The target was a bacterial lipoprotein: MFTGVKVFSATKAKEREELGENVTRWLKSNSDLEIVDRVVCQSSDNEFHCYTLVLFYKHGKSEQAAPQS

The starting antibody Fv, numbered sequentially along each chain, was: VH: EVQLLESGGGLVQPGGSLRLSCAASGFTVSSYVMSWVRQAPGKGLEWVSSIRGGSGKTYYADSVKGRFTISRDNSKNTLYLQMNSLRAEDTAVYYCARASKRGDRLGYPMGVWGQGTTVTVSS VL: QAVLTQPASLSASPGASASLTCTLRSGISVEFYSIYWYQQKPGSPPQYLLRYLDDSLKQQGSGVPSRFSGSKDASANAGILLISGLQSEDEADYYCMILHDDGHVFGGGTKLTVL

The predicted pose of the binder on its target:
């Protein structure tokens, strides 16, 4: 079961080169999320080569934020 | 009732040392990410240090790395910040904060805050 | 360059809306970060308000009114805190924060005045 999805796409060479760093940055910056699955897709035509990475994640209910005495 | 109470602040000369305490009640300190956040007079918030629940892995802002040490004593349910080699720019109110959710993930927001303890570094 | 930049002050009338911005420095993209928002009233510790990542992840802090909401402006590389229906008690300092390089990074804060 998952509650959210993050999609990364890279169609140009520079984007493909940066894809791993961008995914890692997202994971570290949102480290409270539990990754429950991923899907990797690749498509190509005569001009473009696209990598798509889909991360499926869970997040909890709202955290405590009420003022404390 | 969840509470955090800071103590140990005071006046200290540059180069001196001070240990801050944060007494916790209503929860187990070792079950949460715990943090120190400071605020210089008239300035904004600055994260200082965190310790993860469970493992106790520690993290420090570059401005304090090598001089400050975060720790906890589970038998006293208390968080500490040992501050060495103090400088004038360390003058601030120091807040203790607990993550909003049980566990060791740094991404949980800081949901519970103490009232702060004041540190003044001055000749 | 500061990691997060906020305007120092903002004024708005009761009943109006205020839009508080939190701009990330060049080289890091707001797309990849949850933006956490904290409120601090004079003489009090900060209080967690909410977190915004995208439409699939919006978390309101416990007891925080729904008139507080988060969003992003991708073209400005910024997180946004929207406060609608402003009330006098909303006068406070507002800080954004991100989890960056295993640390919490706060913006400089915005003082919101409600006239």
């Amino acid at each position: 079961m998952f509650t959210g999805v993050k999609v990364f796409s890279a169609t140009k060479a520079k984007e493909r080169e940066e894809l791993g760093e961008n995914v890692t940055r997202w994971l570290k910056s949102n480290s409270d999320l539990e990754i429950v699955d991923r899907v990797v897709c690749q498509s190509s035509d005569n001009e473009f080569h696209c990598y798509t990475l889909v991360l499926f994640y869970k997040h909890g209910k709202s955290e405590q934020a009420a003022p404390q005495s | 009732e969840v509470q955090l109470l800071e103590s140990g602040g005071g006046l200290v000369q540059p180069g001196g040392s001070l240990r801050l305490s944060c007494a916790a009640s209503g929860f187990t300190v070792s079950s949460y990410v715990m943090s120190w956040v400071r605020q210089a007079p008239g300035k904004g918030l600055e994260w200082v240090s965190s310790i993860r629940g469970g493992s106790g892995k520690t993290y420090y802002a570059d401005s304090v790395k090598g001089r400050f040490t975060i720790s906890r004593d589970n038998s006293k349910n208390t968080l500490y910040l040992q501050m060495n080699s103090l400088r004038a720019e360390d003058t601030a109110v120091y807040y203790c904060a607990r993550a909003s959710k049980r566990g060791d993930r740094l991404g949980y927001p800081m949901g519970v805050w103490g009232q702060g303890t004041t540190v003044t570094v001055s000749s | 360059q500061a990691v997060l930049t906020q305007p120092a002050s903002l004024s708005a009338s009761p009943g109006a809306s205020a839009s508080l911005t939190c701009t990330l420095r060049s080289g890091i993209s707001v797309e990849f970060y949850s933006i956490y928002w904290y409120q601090q009233k004079p003489g009090s510790p900060p209080q967690y308000l909410l977190r915004y990542l995208d439409d699939s992840l919006k978390q309101q802090g416990s007891g925080v009114p729904s008139r507080f909401s988060g969003s992003k402006d991708a073209s400005a590389n910024a997180g946004i805190l929207l406060i609608s229906g402003l009330q006098s008690e909303d006068e406070a300092d507002y800080y954004c924060m991100i989890l960056h390089d295993d640390g919490h990074v706060f913006g400089g804060g915005t003082k919101l005045t409600v006239l």

Every structure and binding effect here came from computer prediction, not from measurement.

## Mutant 1

We began with heavy-chain R52S/Y108F, which was predicted to improve binding. Position 52, in CDR-H2, had no lasting contact with the target as either arginine or serine. Position 108, in CDR-H3, rested against target D32 with or without its hydroxyl, while nearby heavy-chain R105 lost a hydrogen bond to the backbone of target L33. These contacts did not explain the gain, and neither mutation could be credited alone. Both went forward in the incumbent, our best design so far.

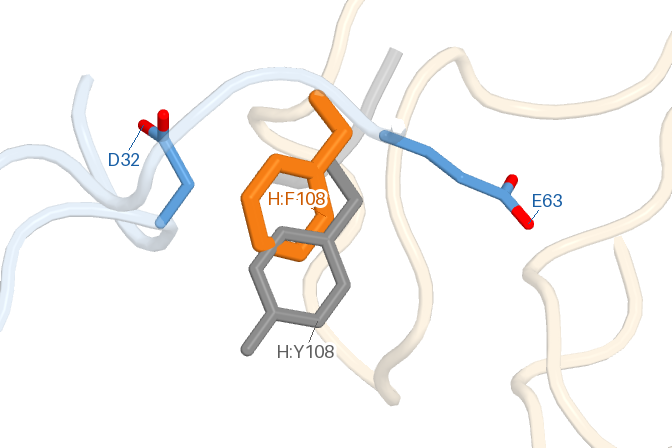
Heavy-chain Y108F beside target D32 and E63, with the old side chain in gray, the new one in orange and target residues in blue. Dashes in these pictures mark polar contacts in a single prediction; a bond that most other predictions lack is treated as absent in the text.

## Mutant 2

With light-chain F32Y, computed binding stayed about level. This CDR-L1 phenylalanine lay against target F8, on a strand, and N22, R25 and W26, on a helix. Tyrosine kept most of that arrangement, including a backbone hydrogen bond to target N30. It gained a hydrogen bond to N22 but lost contact with R25, perhaps an even trade. The incumbent kept phenylalanine.

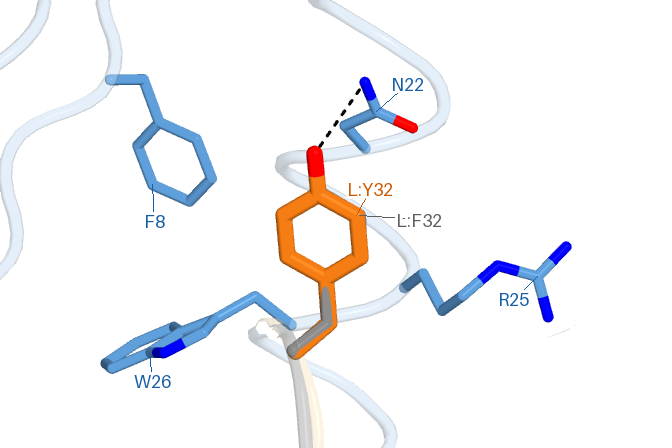
Light-chain F32Y among target F8, N22, R25 and W26.

## Mutant 3

Next came heavy-chain Y32G with light-chain Y33Q/S56Y, and predicted affinity fell sharply. The complex could not be modelled reliably, leaving only the old contacts as clues. Heavy-chain Y32 had no stable target partner, light-chain Y33 leaned on target R25 and S29, and light-chain S56 grazed target T3, G4, V5 and Y57. Losing a ring beside the helix, crowding the strands or loosening CDR-H1 could each have contributed. None of the mutations was kept.

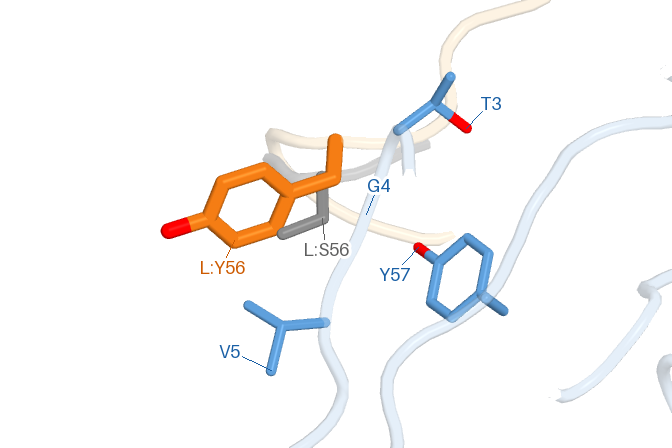
Light-chain S56Y near target T3, G4, V5 and Y57.

## Mutant 4

Light-chain L57F, in CDR-L2, was predicted to bind better. In the incumbent, leucine had reached only target H59, whereas phenylalanine also met target L33 and Y57. The broader ring probably covered this patch of aliphatic and aromatic side chains more fully. Here the gain belonged to a single mutation, and it joined the incumbent.

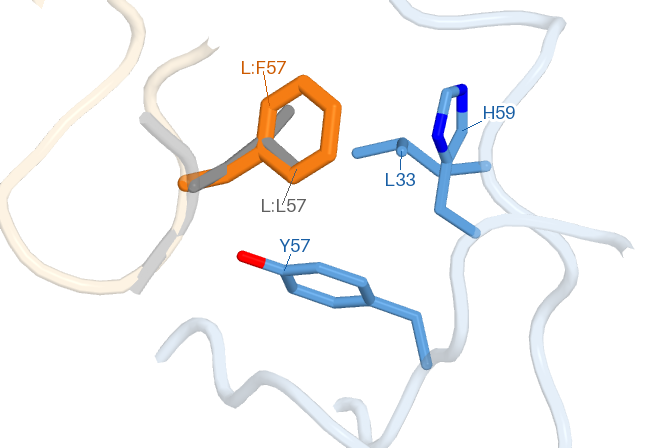
Light-chain L57F with target L33, Y57 and H59.

## Mutant 5

Heavy-chain R102K/G111A left predicted affinity essentially unchanged. Within CDR-H3, R102 had touched target E63, and the shorter lysine did not hold that contact, suggesting that it was worth little. Position 111 engaged the target in neither form. The incumbent stood.

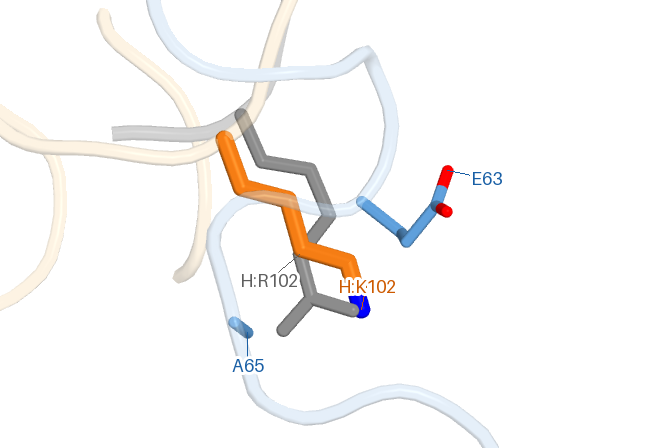
Heavy-chain R102K near target E63 and A65.

## Mutant 6

When heavy-chain K101E was combined with light-chain F32W/L53Y, computed binding went down steeply. No trustworthy arrangement of the complex emerged. Heavy-chain K101 had hydrogen-bonded to target H59 and touched S62, while light-chain F32 and L53 both bordered target W26 and N30. Two larger rings may have overfilled that shared space, or the charge reversal may have been unwelcome near target E63. The mutant was set aside.

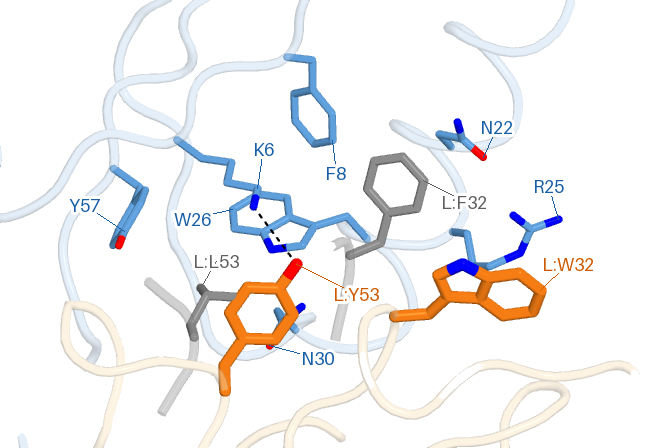
Light-chain F32W/L53Y with target residues including F8, N22, W26 and N30.

## Mutant 7

On its own, heavy-chain G111A made no appreciable difference to computed binding. Neither glycine nor alanine held a contact with the target, so the added methyl group seemed to be tolerated without contributing anything. The incumbent was unchanged.

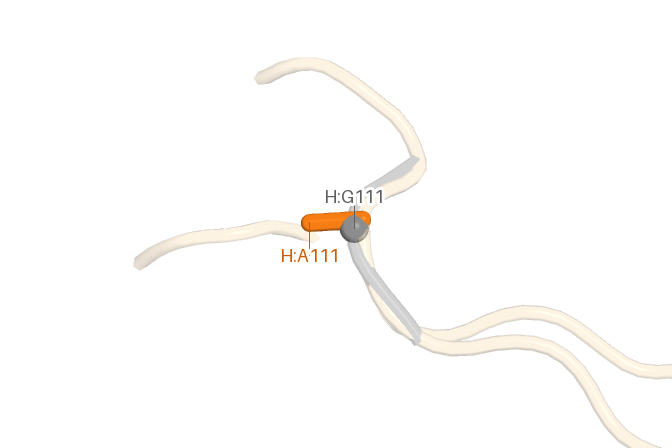
Heavy-chain G111A, with the old binder laid onto the new pose and no target residue close enough to draw.

## Mutant 8

For light-chain L99D, in CDR-L3, predicted affinity was about the same. Both residues sat against target S29 and hydrogen-bonded to it through their own backbone. Such a bond needs no particular side chain, which may explain why a charge could replace a hydrocarbon. Elsewhere, heavy-chain K101 lost contact with target S62. The mutation was not adopted.

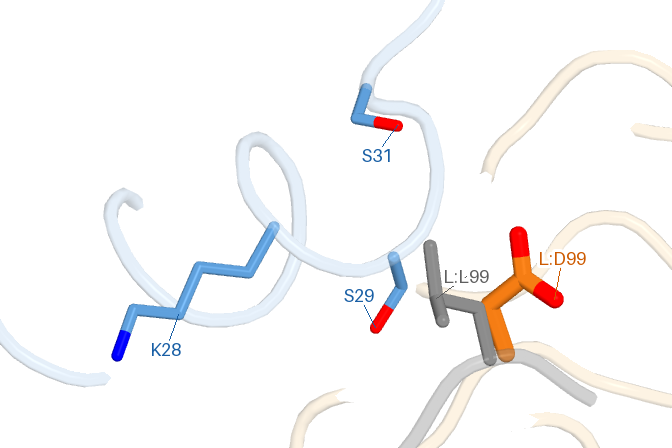
Light-chain L99D beside target K28, S29 and S31.

## Mutant 9

Heavy-chain K101P/R105Y was predicted to impair binding severely. Proline still touched target S62 but gave up lysine's packing and hydrogen bond with target H59. Tyrosine stayed against target S31 and D32, without arginine's hydrogen bond to the S31 backbone. Light-chain F57 also parted from target Y57. Proline may have distorted CDR-H3, and removing two positive charges near acidic target residues may have added to the cost. The incumbent remained.

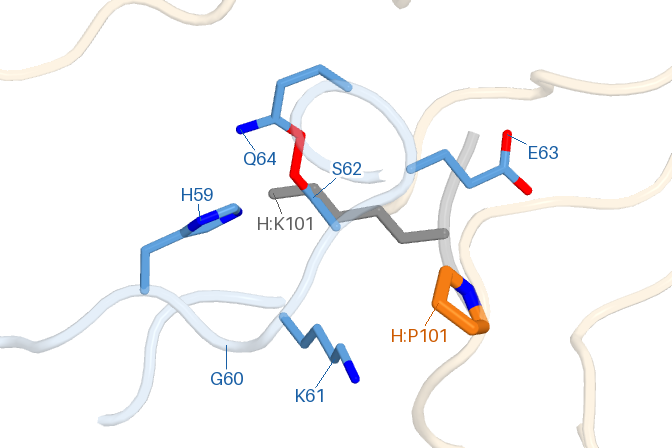
Heavy-chain K101P alongside the target stretch from H59 to Q64.

## Mutant 10

Predicted affinity rose with heavy-chain R102K/R105K/G111A. Mutant 5 had carried the same mutations apart from R105K and been neutral, so R105K appeared to make the difference, at least in this company. Lysine kept a positive charge against target S31 and D32 but lost the hydrogen bond to the S31 backbone. Heavy-chain K102 again let go of target E63, and A111 found no partner. With no contact gained, the reason for the rise remained unclear. All three mutations entered the incumbent.

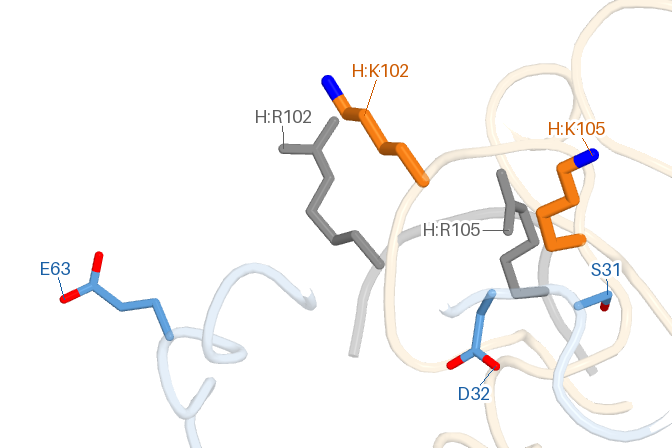
Heavy-chain R102K/R105K with target S31, D32 and E63.

## Mutant 11

A single CDR-L1 mutation, light-chain S34Q, was predicted to bind far worse. Serine had hydrogen-bonded to target N30 through both its backbone and its hydroxyl. With glutamine, the antibody could not be placed on the target with any certainty. Glutamine is also polar, but it was probably too long for such a close fit. Serine stayed.

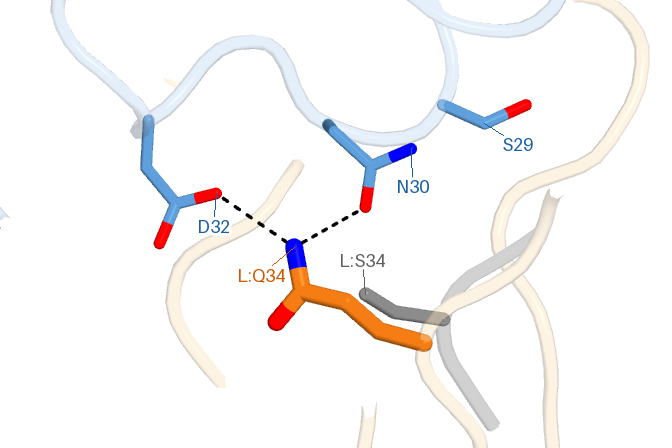
Light-chain S34Q near target S29, N30 and D32.

## Mutant 12

Heavy-chain F108Y with light-chain F32Y/F57D gave much lower predicted affinity. There was no dependable structure to inspect. Heavy-chain F108Y restored the starting residue beside target D32, and light-chain F32Y had been neutral earlier. Suspicion therefore fell on F57D, which put a charge where a ring had covered target L33, Y57 and H59, although it was never tested alone. The incumbent held.

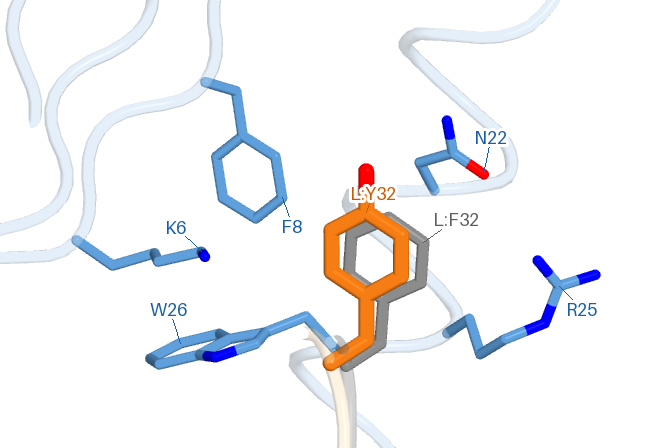
Light-chain F32Y with target K6, F8, N22, R25 and W26.

## Mutant 13

Computed binding went far down for heavy-chain K101A with light-chain F32N/Y33Q. The mutant's position on the target was uncertain. Heavy-chain K101 had touched only target S62, but the two light-chain rings had covered target F8, N22, R25, W26 and S29, with Y33 also hydrogen-bonding to R25. Smaller amides plausibly could not replace that broad surface, though the three effects were not separated. Nothing was carried forward.

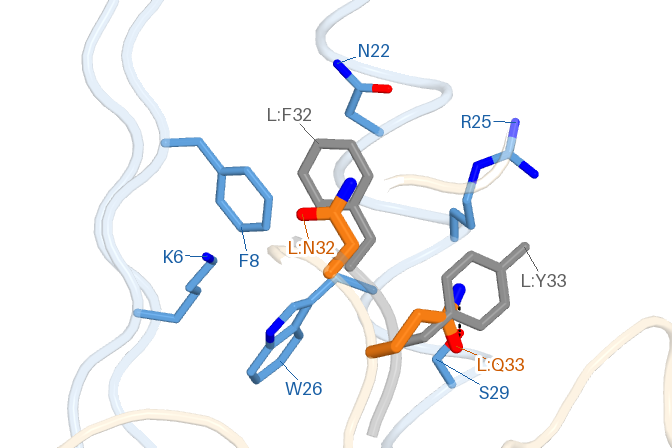
Light-chain F32N/Y33Q with target residues including F8, R25, W26 and S29.

## Mutant 14

In CDR-L2, light-chain S56D/F57Y was predicted to impair binding greatly. Serine had hydrogen-bonded to the backbone of target V5, whereas aspartate merely rested against target G4. The new tyrosine kept phenylalanine's contacts with target L33, Y57 and H59. A carboxylate replacing a hydroxyl beside the strand seemed the likelier problem, but a cost from tyrosine's own hydroxyl could not be excluded. Both mutations were dropped.

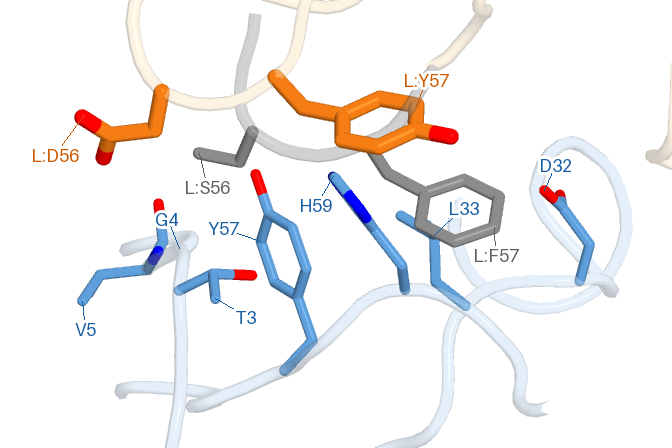
Light-chain S56D/F57Y with target residues including G4, V5, L33, Y57 and H59.

## Mutant 15

Predicted affinity hardly moved with heavy-chain K101G. Lysine's contact with target S62 gave way to a glancing one with target K61. Meanwhile, heavy-chain F108 reached target G60, and light-chain Q59 hydrogen-bonded to target S62. These new contacts may have offset the missing side chain, or it may have mattered little. The incumbent retained lysine.

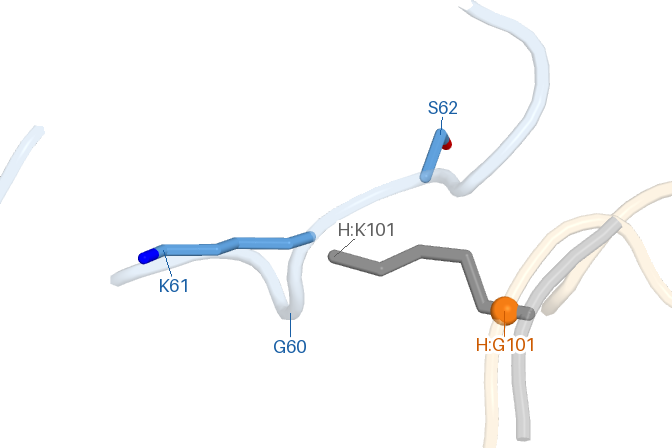
Heavy-chain K101G beside target G60, K61 and S62.

## Mutant 16

Heavy-chain K101G/G103S was predicted to bind about as well as the incumbent. G101 only brushed target K61 and E63, and S103, like the glycine before it, had no regular partner. Heavy-chain R98 gained a salt bridge to target E63, heavy-chain S100 a hydrogen bond to target S62, and heavy-chain F108 a contact with target G60. These additions brought no net benefit, so the incumbent stayed.

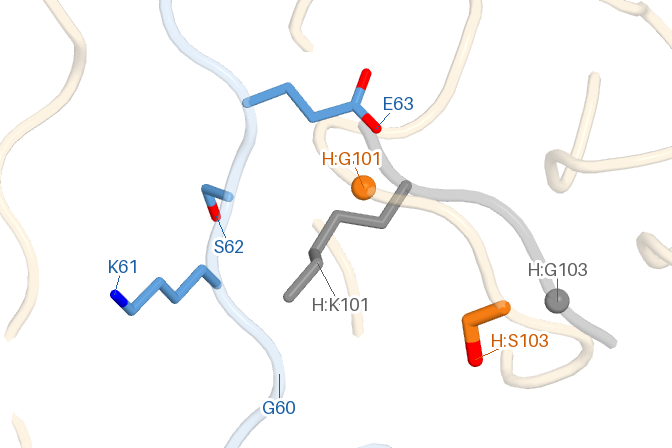
Heavy-chain K101G/G103S with target G60, K61, S62 and E63.

## What the predictions favored

The best design was mutant 10, carrying heavy-chain R52S/R102K/R105K/Y108F/G111A and light-chain L57F. It was predicted to bind far better than the starting antibody, and its interface was modelled with moderate confidence.

Its sequence was: VH: EVQLLESGGGLVQPGGSLRLSCAASGFTVSSYVMSWVRQAPGKGLEWVSSISGGSGKTYYADSVKGRFTISRDNSKNTLYLQMNSLRAEDTAVYYCARASKKGDKLGFPMAVWGQGTTVTVSS VL: QAVLTQPASLSASPGASASLTCTLRSGISVEFYSIYWYQQKPGSPPQYLLRYLDDSFKQQGSGVPSRFSGSKDASANAGILLISGLQSEDEADYYCMILHDDGHVFGGGTKLTVL

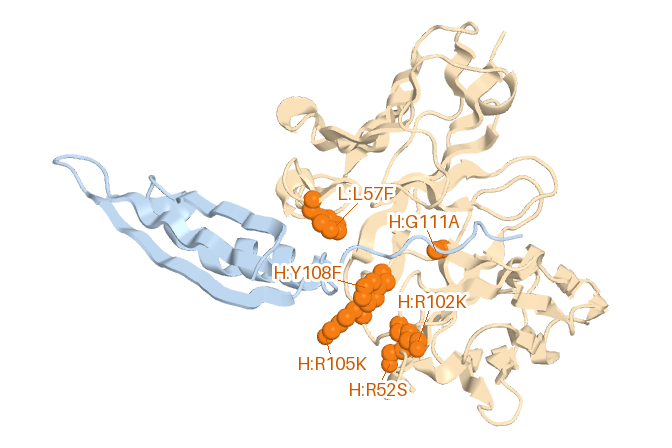
The whole final complex, with the target in pale blue, the binder in pale orange and side chains that differ from the start as orange spheres.

The light chain carried most of the modelled interface. The predictions favored aromatic rings at light-chain 32 and 33 against the target helix, with phenylalanine or tyrosine serving at 32, and a small serine at light-chain 34 for target N30. At light-chain 57 they preferred phenylalanine to leucine, next to a serine at 56 that bonded to the target backbone. Light-chain L53 lay against target W26, and light-chain E31 and R51 formed salt bridges to target K6 and D32, though those bridges were never tested.

On the heavy-chain side, the favored combination put lysine at 105 and phenylalanine at 108 against target D32, with the G107 backbone bonding to target S31. There was room for glycine at heavy-chain 101, alanine at heavy-chain 111 and aspartate at light-chain 99.

The clearest thing to avoid was lengthening light-chain S34 to glutamine. Combined mutations also cautioned, less directly, against amides at light-chain 32 and 33, much bulkier residues at light-chain 32, 53 and 56, aspartate at light-chain 56 or 57, and proline or glutamate at heavy-chain 101. Overall, the predictions favored well-fitted rings and short polar side chains on the target's helix and strands, and gave little reward for extra contacts along its loop from G60 to E63.